Redesigning a minibinder for an ArsC family regulator

The target is a bacterial ArsC family transcriptional regulator.

Target sequence: MSKVQILSYSGCSTCKKALKWLGERGVDVAVRPIVDEPPTAEELARWIPASGLPVRRWLNTSGQSYRALGKARVDAASDAEVARWLTEDGKLVKRPVLVKGSRVLVGFREDDYAALFG

Starting binder: GKYKFYFYLAPTKSGKYRIYWAWLNAETKELEAKASKKTFSKKEAEKIVKEIMKEIAEKAKKKGIEVLSFNVSESEKKNGKLND

Structure prediction before any mutation:
């Protein structure tokens, strides 16, 4: 019934932790390569509210794309501009992003996954 | 322009709900997302979303703006703990 999609990057240790956690519990997931297939504007319009996070919490602050923007530029940008950047460069998106029905989890927190999957 | 609106009712640890919403310009793909400052009972949150949708529709009609859709969602599972 509920399809589970996870946006991930193959070299990401946090993504590996999430996939291991899901695999141990038999959760069937569709893996989406976040760099090649970043979230679309339509998806973010649905997913940002569903995540319960401001758009800035969707930014991956540990990567080269973020460093190229710089903290000052990010701080000065509008929420709309940040959202646009996320659609243009999947390296900027905090990973993994798990989507299950109307629920969206950004990053990996065991407590959040446990609450979602029971 | 042509716009889509999204609303999400997010339960909190107290059992009250926060209202999240976003709007998308379907032509330019520009989007904005907001969250309510307060939380509400489920019934209050549902009523507030319905009132906001009505206000959006009325304003859009007066300004000649097309609203393509209103999408409302909430947690599918009751009784589980959810993030604030």
């Amino acid at each position: 019934m509920s399809k589970v999609q996870i946006l991930s990057y193959s070299g990401c240790s946090t993504c590996k932790k999430a996939l291991k956690w899901l695999g141990e519990r038999g959760v069937d997931v569709a893996v989406r390569p976040i760099v090649d297939e970043p979230p679309t504007a339509e998806e973010l319009a649905r997913w940002i509210p569903a995540s319960g996070l401001p758009v800035r919490r969707w930014l991956n602050t540990s990567g080269q794309s973020y460093r190229a923007l710089g903290k000052a530029r990010v701080d000065a940008a509008s929420d709309a501009e940040v959202a646009r950047w996320l659609t243009e460069d999947g390296k900027l998106v905090k990973r993994p992003v798990l989507v299950k029905g109307s629920r969206v989890l950004v990053g990996f927190r065991e407590d959040d996954y446990a609450a979602l999957f029971g | 322009g042509k716009y889509k609106f999204y609303f999400y009712l997010a339960p909190t640890k107290s059992g009250k709900y926060r209202i999240y919403w976003a709007w998308l310009n379907a032509e330019t793909k520009e989007l904005e997302a907001k969250a309510s400052k307060k939380t509400f009972s489920k019934k209050e949150a549902e009523k507030i979303v319905k009132e906001i949708m009505k206000e959006i529709a009325e304003k859009a009609k007066k300004k000649g703006i097309e609203v393509l859709s209103f999408n409302v969602s909430e947690s599918e599972k009751k009784n589980g703990k959810l993030n604030d």

All structures and outcomes here are computed predictions, judged at the binding interface, and none has been measured.

1. Q: The binder's Lys4, on strand 1, forms a salt bridge with the target's Glu42. What does K4R do?

A: It ranks worse, and no longer settles into a reliable pose. Arginine keeps the positive charge, so the contacts offer no clear explanation. The starting sequence remains the working design.

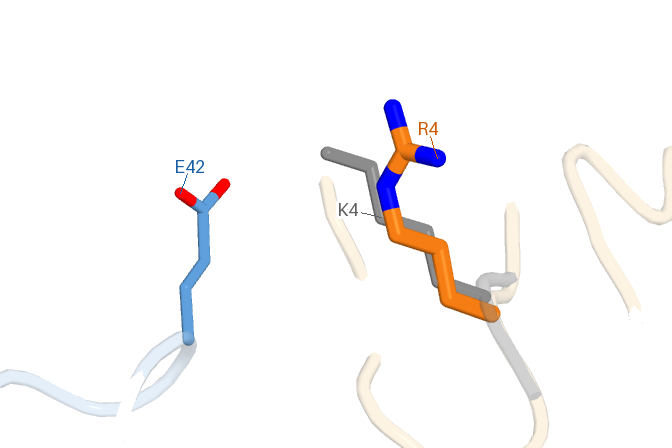
K4R near Glu42, with the old side chain in gray, the new one in orange and target residues in blue. Only one of the repeated predictions is pictured each time, with dashes for its possible hydrogen bonds; a bond that most other predictions lack is treated as absent in the text.

2. Q: Besides Lys4's salt bridge, binder strand 3 offers Leu31 to the target's Ala41, Leu44 and Ala83, and Ala33 to Ile48. Loop residue Glu76 only grazes the target. How does K4N/L31W/A33R/E76S fare?

A: This is a poorer predicted binder, with an uncertain placement. Two larger side chains may crowd the hydrophobic patch, but no single substitution can be blamed.

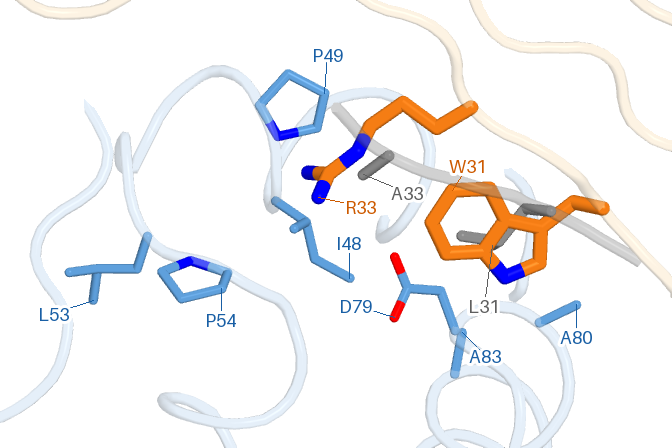
L31W and A33R near the target's Ile48, Pro49 and Ala83.

3. Q: Asn71, on binder strand 4, has no steady partner. What happens with N71E?

A: The design ranks far better. Glu71 forms a salt bridge with the target's Arg46, and the complementary charge probably outweighs the loss of a backbone hydrogen bond between the binder's Glu74 and the target's Ser102. This becomes the working design.

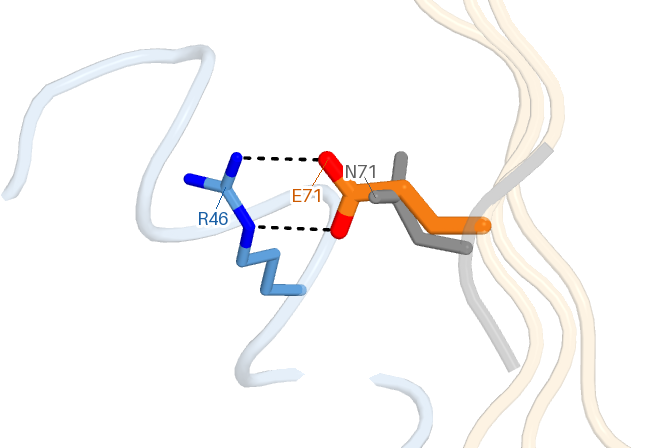
N71E and the target's Arg46.

4. Q: The binder's Ala10 (strand 1), Ser73 (strand 4) and Lys81 (a loop) all lack steady contacts. What about A10L/S73E/K81N?

A: It ranks better, and all three carry forward. Leu10 brushes the target around Pro49 and Arg103, Glu73 rests against Ser102, and Asn81 hydrogen bonds to Asp112 and the backbone of Asp111. The binder's Tyr8 also engages the target's Arg46. The broader footprint may explain the gain, though the credit cannot be divided.

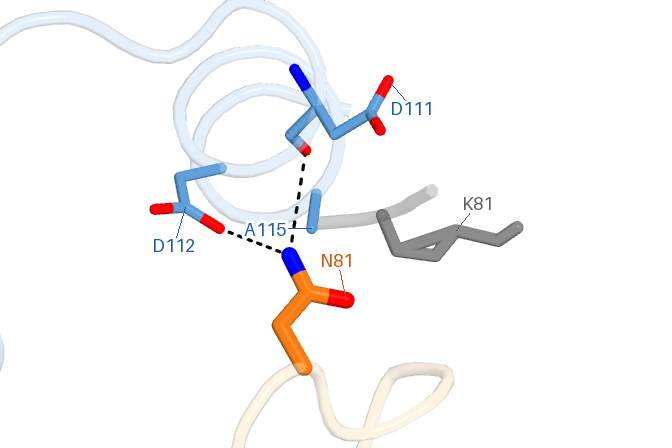
K81N near the target's Asp111, Asp112 and Ala115, with the old binder overlaid on the new pose.

5. Q: Ala22, on binder strand 2, sits against the target's Ala45 and Pro49. What is the effect of A22V?

A: The result is a far poorer predicted binder, without a dependable pose. The strand likely lies too close to the target's helix to admit a branched side chain.

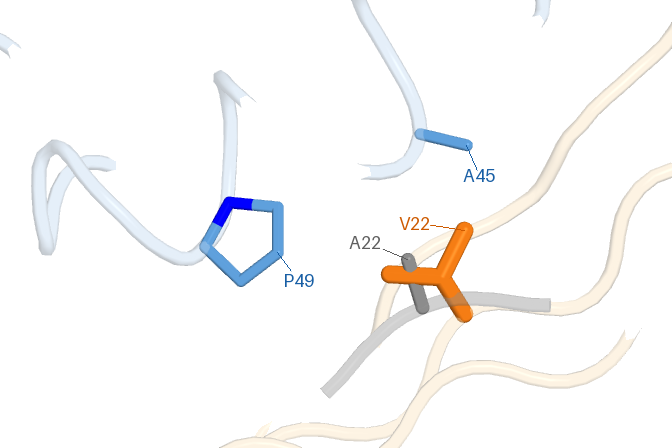
A22V beside the target's Ala45 and Pro49.

6. Q: The binder's Tyr6 (strand 1) covers the target's Ala45 and Arg46, and Leu24 (strand 2) covers Ala41 and Glu42. Leu10 makes glancing contacts and Glu71 pairs with Arg46. How does Y6H/L10A/L24A/E71K compare?

A: It ranks far worse and cannot be placed with confidence. Three side chains shrink and a positive charge replaces Arg46's partner, and any of these could contribute.

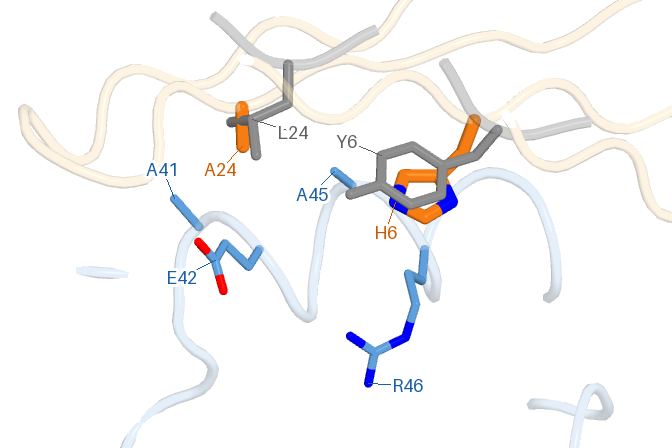
L24A and Y6H near the target's Ala41, Glu42, Ala45 and Arg46.

7. Q: The binder's Leu10 skims the target from Pro49 to Gly52, and at Arg103. What does L10Y bring?

A: A design that ranks far worse. Tyr10 lies against the target's Ser51 and Gly52, but binder residues 73, 75 and 81 lose contacts with Ser102, Arg103 and Asp111. The ring may shift the binder away from that side of the site.

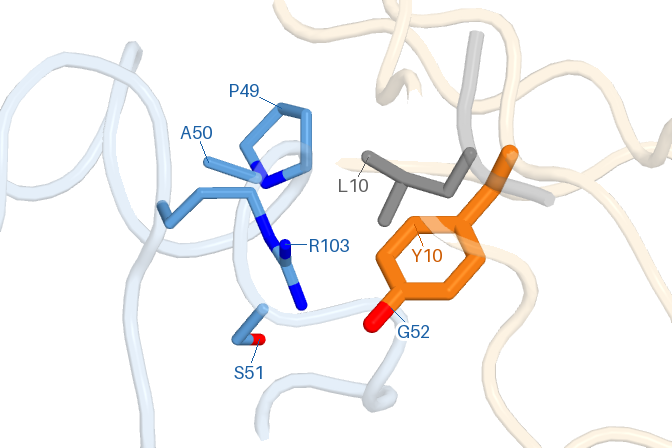
L10Y near the target's Pro49, Ser51, Gly52 and Arg103.

8. Q: The binder's Lys4 still pairs with the target's Glu42. What happens with K4F?

A: The ranking is about level, and Lys4 stays. Phe4 finds no steady partner, while the binder's Lys29 moves against Glu42 and other contacts shuffle. The salt bridge seems dispensable, leaving the arginine result unexplained.

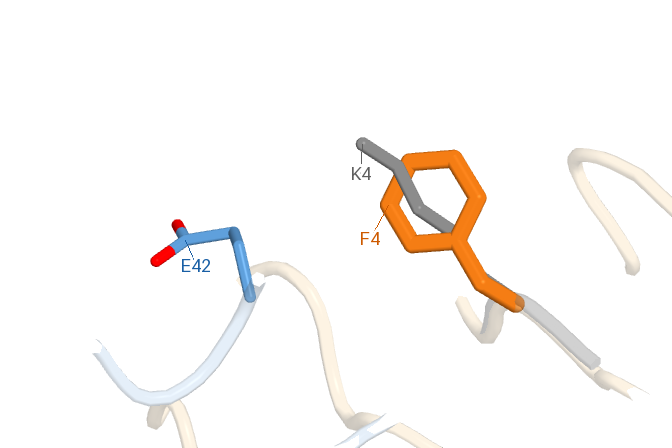
K4F and the target's Glu42.

9. Q: Tyr8, on binder strand 1, touches the target's Arg46, Pro49, Ala50 and Ser102, and hydrogen bonds to Arg46's backbone. How does Y8N do?

A: It is a better predicted binder and becomes the working design. Asn8 keeps the Pro49 and Ala50 contacts and hydrogen bonds to Ser102's backbone, while the binder's Leu31 gains the target's Leu44 and Ala45. A smaller polar residue may let the sheet seat more comfortably.

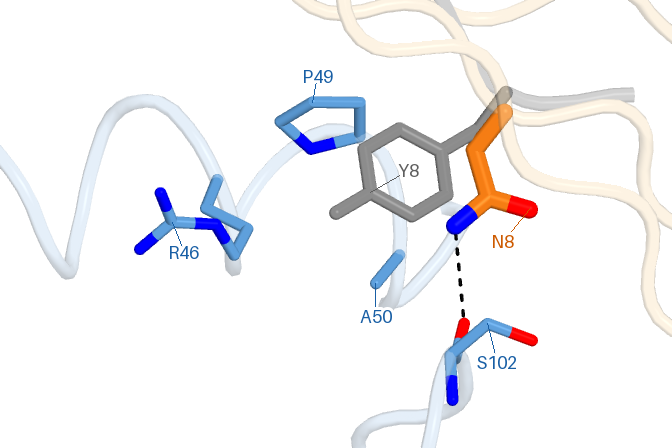
Y8N among the target's Arg46, Pro49, Ala50 and Ser102.

10. Q: The binder's Tyr20 (strand 2) lies over the target's Pro49 and Gly52, Ala33 meets Ile48, and loop residue Lys77 has no steady partner. What comes of Y20H/A33F/K77I?

A: Little changes in the ranking, and none is kept. His20 preserves tyrosine's contacts, Phe33 adds the target's Pro49, Val55 and Ala83, and Ile77 grazes Arg103, Ala115 and Leu116. Lost contacts at binder positions 10 and 24 may offset these additions.

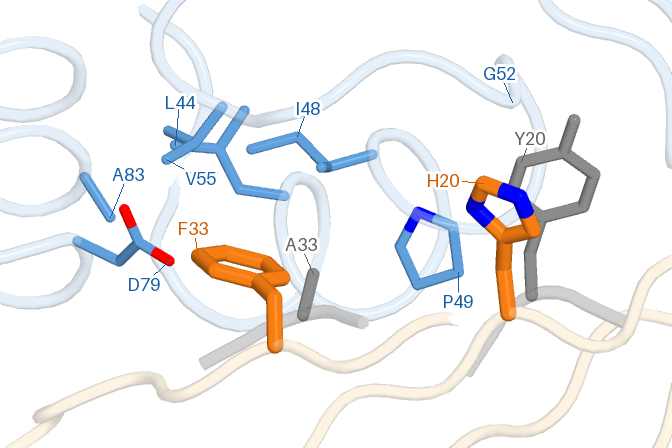
A33F and Y20H near the target's Ile48, Pro49, Gly52, Val55 and Ala83.

11. Q: The binder's Leu10 now leans on the target's Arg103, Glu71 pairs with Arg46, and Glu73 meets Ser102. What about L10A/E71R/E73I?

A: This ranks far worse. Ile73 reaches the target's Arg46, Pro49 and Ala50, but Ala10 loses Arg103 and Arg71 puts a positive charge beside Arg46. Repulsion is a likely contributor, though it is not isolated here.

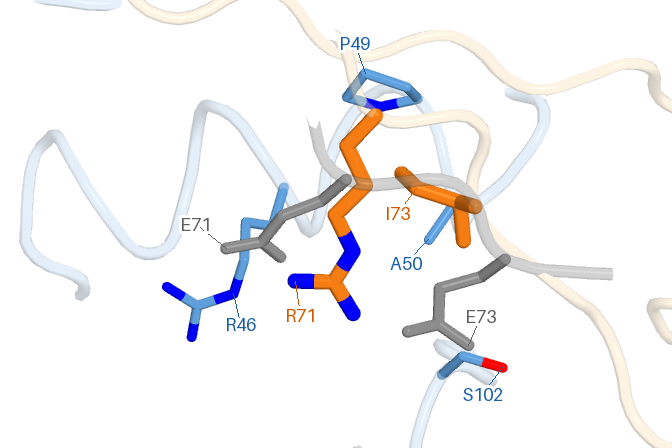
E73I and E71R near the target's Arg46, Pro49, Ala50 and Ser102.

12. Q: The binder's Lys4 pairs with the target's Glu42, Asn8 meets Pro49, Ala50 and Ser102, Ala33 touches Ile48, and Lys77 is unengaged. How does K4R/N8V/A33R/K77M fare?

A: It is a far poorer predicted binder, and its pose is unresolved. Valine cannot make a side-chain hydrogen bond, and K4R has already ranked worse alone, so several causes are plausible.

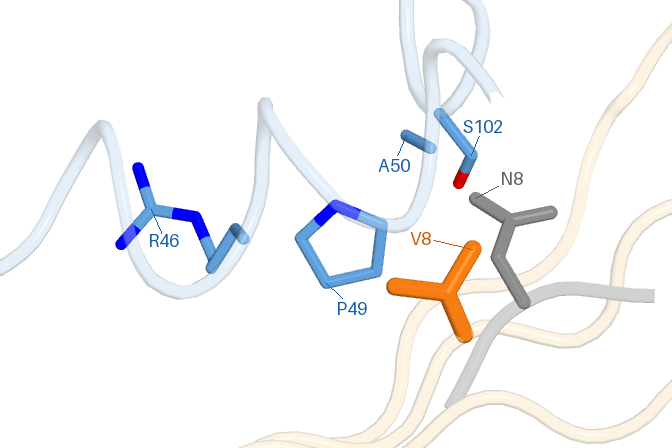
N8V near the target's Arg46, Pro49, Ala50 and Ser102.

13. Q: The binder's Asn81 hydrogen bonds to the target's Asp111 backbone and Asp112. What does N81M do?

A: The two designs rank about equally, and Asn81 stays. Met81 makes no steady contact, which suggests those hydrogen bonds add little.

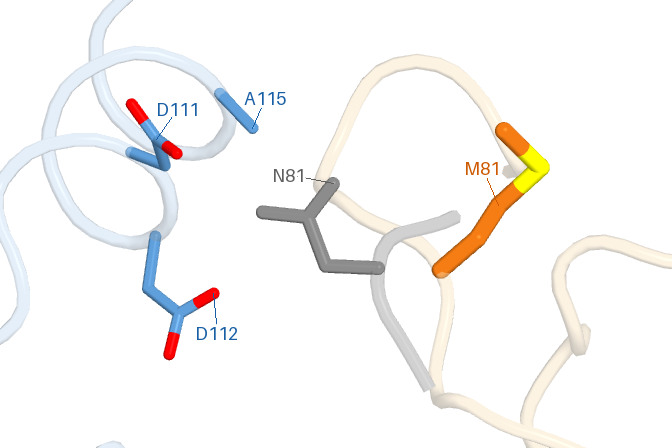
N81M near the target's Asp111, Asp112 and Ala115.

14. Q: The binder's Tyr20 and Ala22 both meet the target's Pro49, alongside Gly52 and Ala45 respectively, while Ser75 (strand 4) brushes Ser102 and Arg103. What follows from Y20S/A22Y/S75K?

A: The design ranks far worse, with no trustworthy pose. Since even valine fares badly at position 22, crowding by tyrosine is a reasonable suspect among the three.

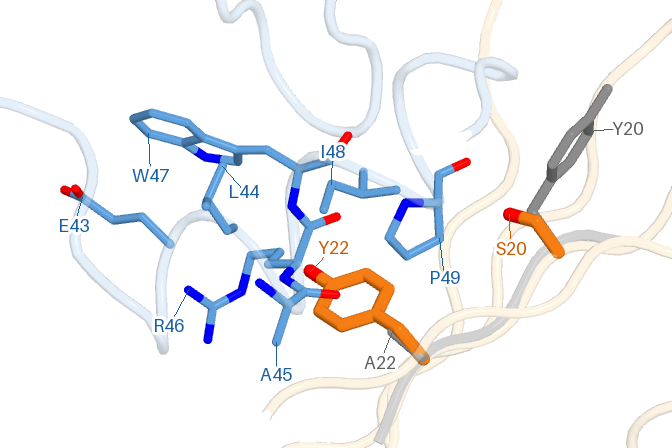
A22Y and Y20S along the target's Glu43 to Pro49, with the variant overlaid on the earlier pose.

15. Q: The binder's Leu31 contacts the target's Ala41, Leu44, Ala45 and Ala83. Trp21 (strand 2), Lys29 (strand 3) and Ser75 only skim the surface. How does W21F/K29M/L31Y/S75E compare?

A: Predicted binding is far poorer, and the placement is unclear. As in design 2, an aromatic ring at position 31 may be too bulky, but both designs carry other substitutions.

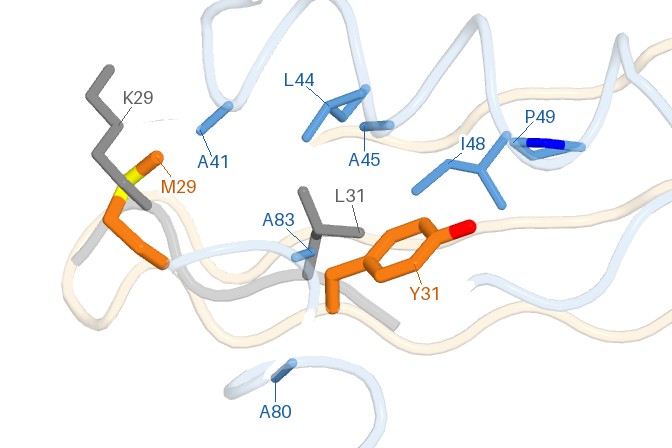
L31Y and K29M near the target's Ala41, Leu44, Ala45 and Ala83.

16. Q: The binder's Tyr20 covers the target's Pro49 and Gly52, Ala33 meets Ile48, Glu73 meets Ser102, and Asn81 bonds to Asp111 and Asp112. What about Y20V/A33Q/E73R/N81S?

A: It ranks far worse, even though Gln33 hydrogen bonds to the target's backbone at Leu53 and Val55. Val20 loses Gly52, Ser81 disengages, and Arg73 sits near the like-charged Arg46. Reduced coverage and repulsion may both count.

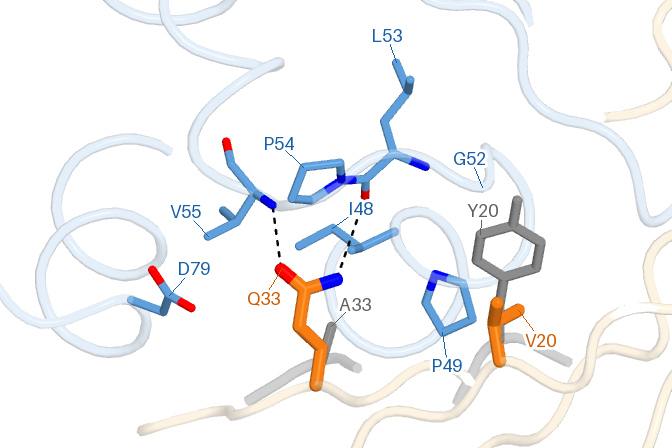
A33Q and Y20V near the target's Ile48, Pro49, Gly52, Leu53 and Val55.

17. Q: The binder's Lys34 (strand 3), Glu51 (the helix), and loop residues Glu76 and Lys77 have no steady contacts. What is the effect of K34G/E51K/E76D/K77I?

A: This ranks better and becomes the working design. Only Ile77 of the four engages the target, nestling against Ala115 and Leu116 and making a backbone hydrogen bond to Arg103. The binder's Ser75 and Asn79 gain contacts nearby. That hydrophobic fit plausibly helps, but K77I is never tested alone, and design 10 includes it without a net gain.

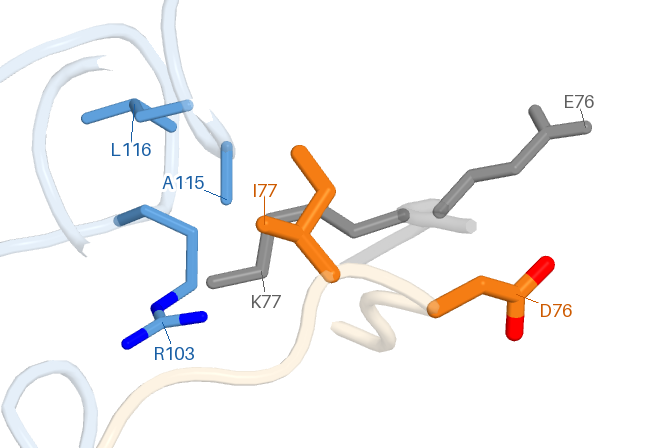
K77I and E76D near the target's Arg103, Ala115 and Leu116.

18. Q: The binder's Tyr20 still spans the target's Pro49 and Gly52. How does Y20S do alone?

A: It is a poorer predicted binder, so Tyr20 stays. Ser20 touches Pro49 and hydrogen bonds to its backbone, but loses Gly52. A flat ring probably covers this turn better, consistent with histidine keeping both contacts and valine only one.

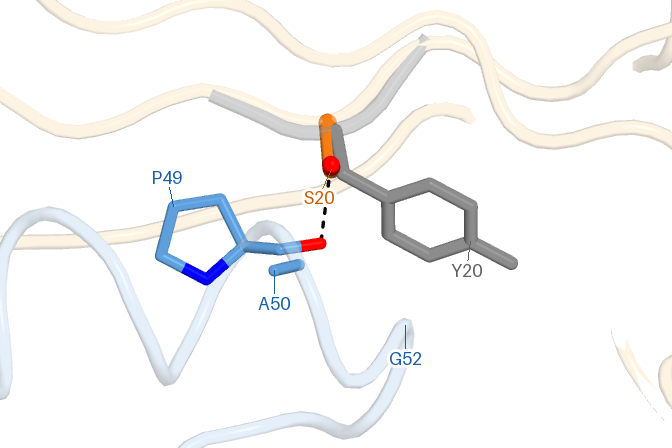
Y20S near the target's Pro49, Ala50 and Gly52.

The best overall is design 17, which carries A10L/Y8N/K34G/E51K/N71E/S73E/E76D/K77I/K81N. It ranks far better than the start and has a confidently predicted interface.

Final binder: GKYKFYFNLLPTKSGKYRIYWAWLNAETKELEAGASKKTFSKKEAEKIVKKIMKEIAEKAKKKGIEVLSFEVEESDIKNGNLND

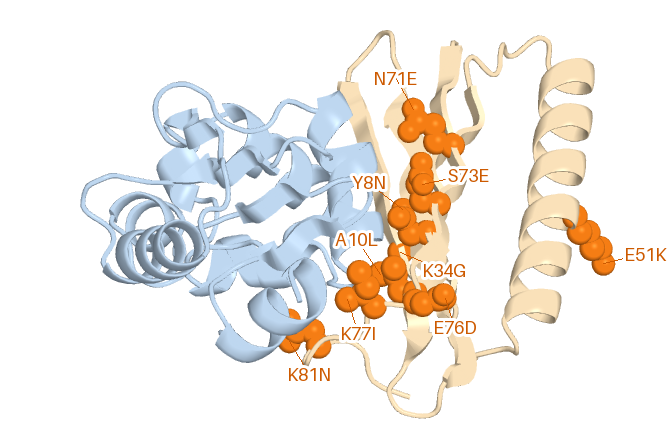
The final complex, with the target in pale blue, the binder in pale orange and substituted side chains as orange spheres.

What does this target want? The predictions favor a sheet fitted closely to the target's helical stretch from Ala41 to Ala50. On the binder, that means alanine at 22, a ring at 20 over Pro49 and Gly52, and a small polar residue such as asparagine at 8. Tyr6, Leu24 and Leu31 supply the surrounding packing, though none is tested alone. Glutamate at 71, opposite the target's Arg46, gives the largest predicted gain.

Farther out, the predictions favor leucine over tyrosine at binder position 10 and, more tentatively, isoleucine at 77 against the target's Ala115 and Leu116. The salt bridge at position 4 and the hydrogen bonds at 81 appear optional. The models argue against extra bulk at 22 and arginine at 4. From combined substitutions only, they also disfavor aromatics at 31 and positive charges at 71 or 73, near Arg46.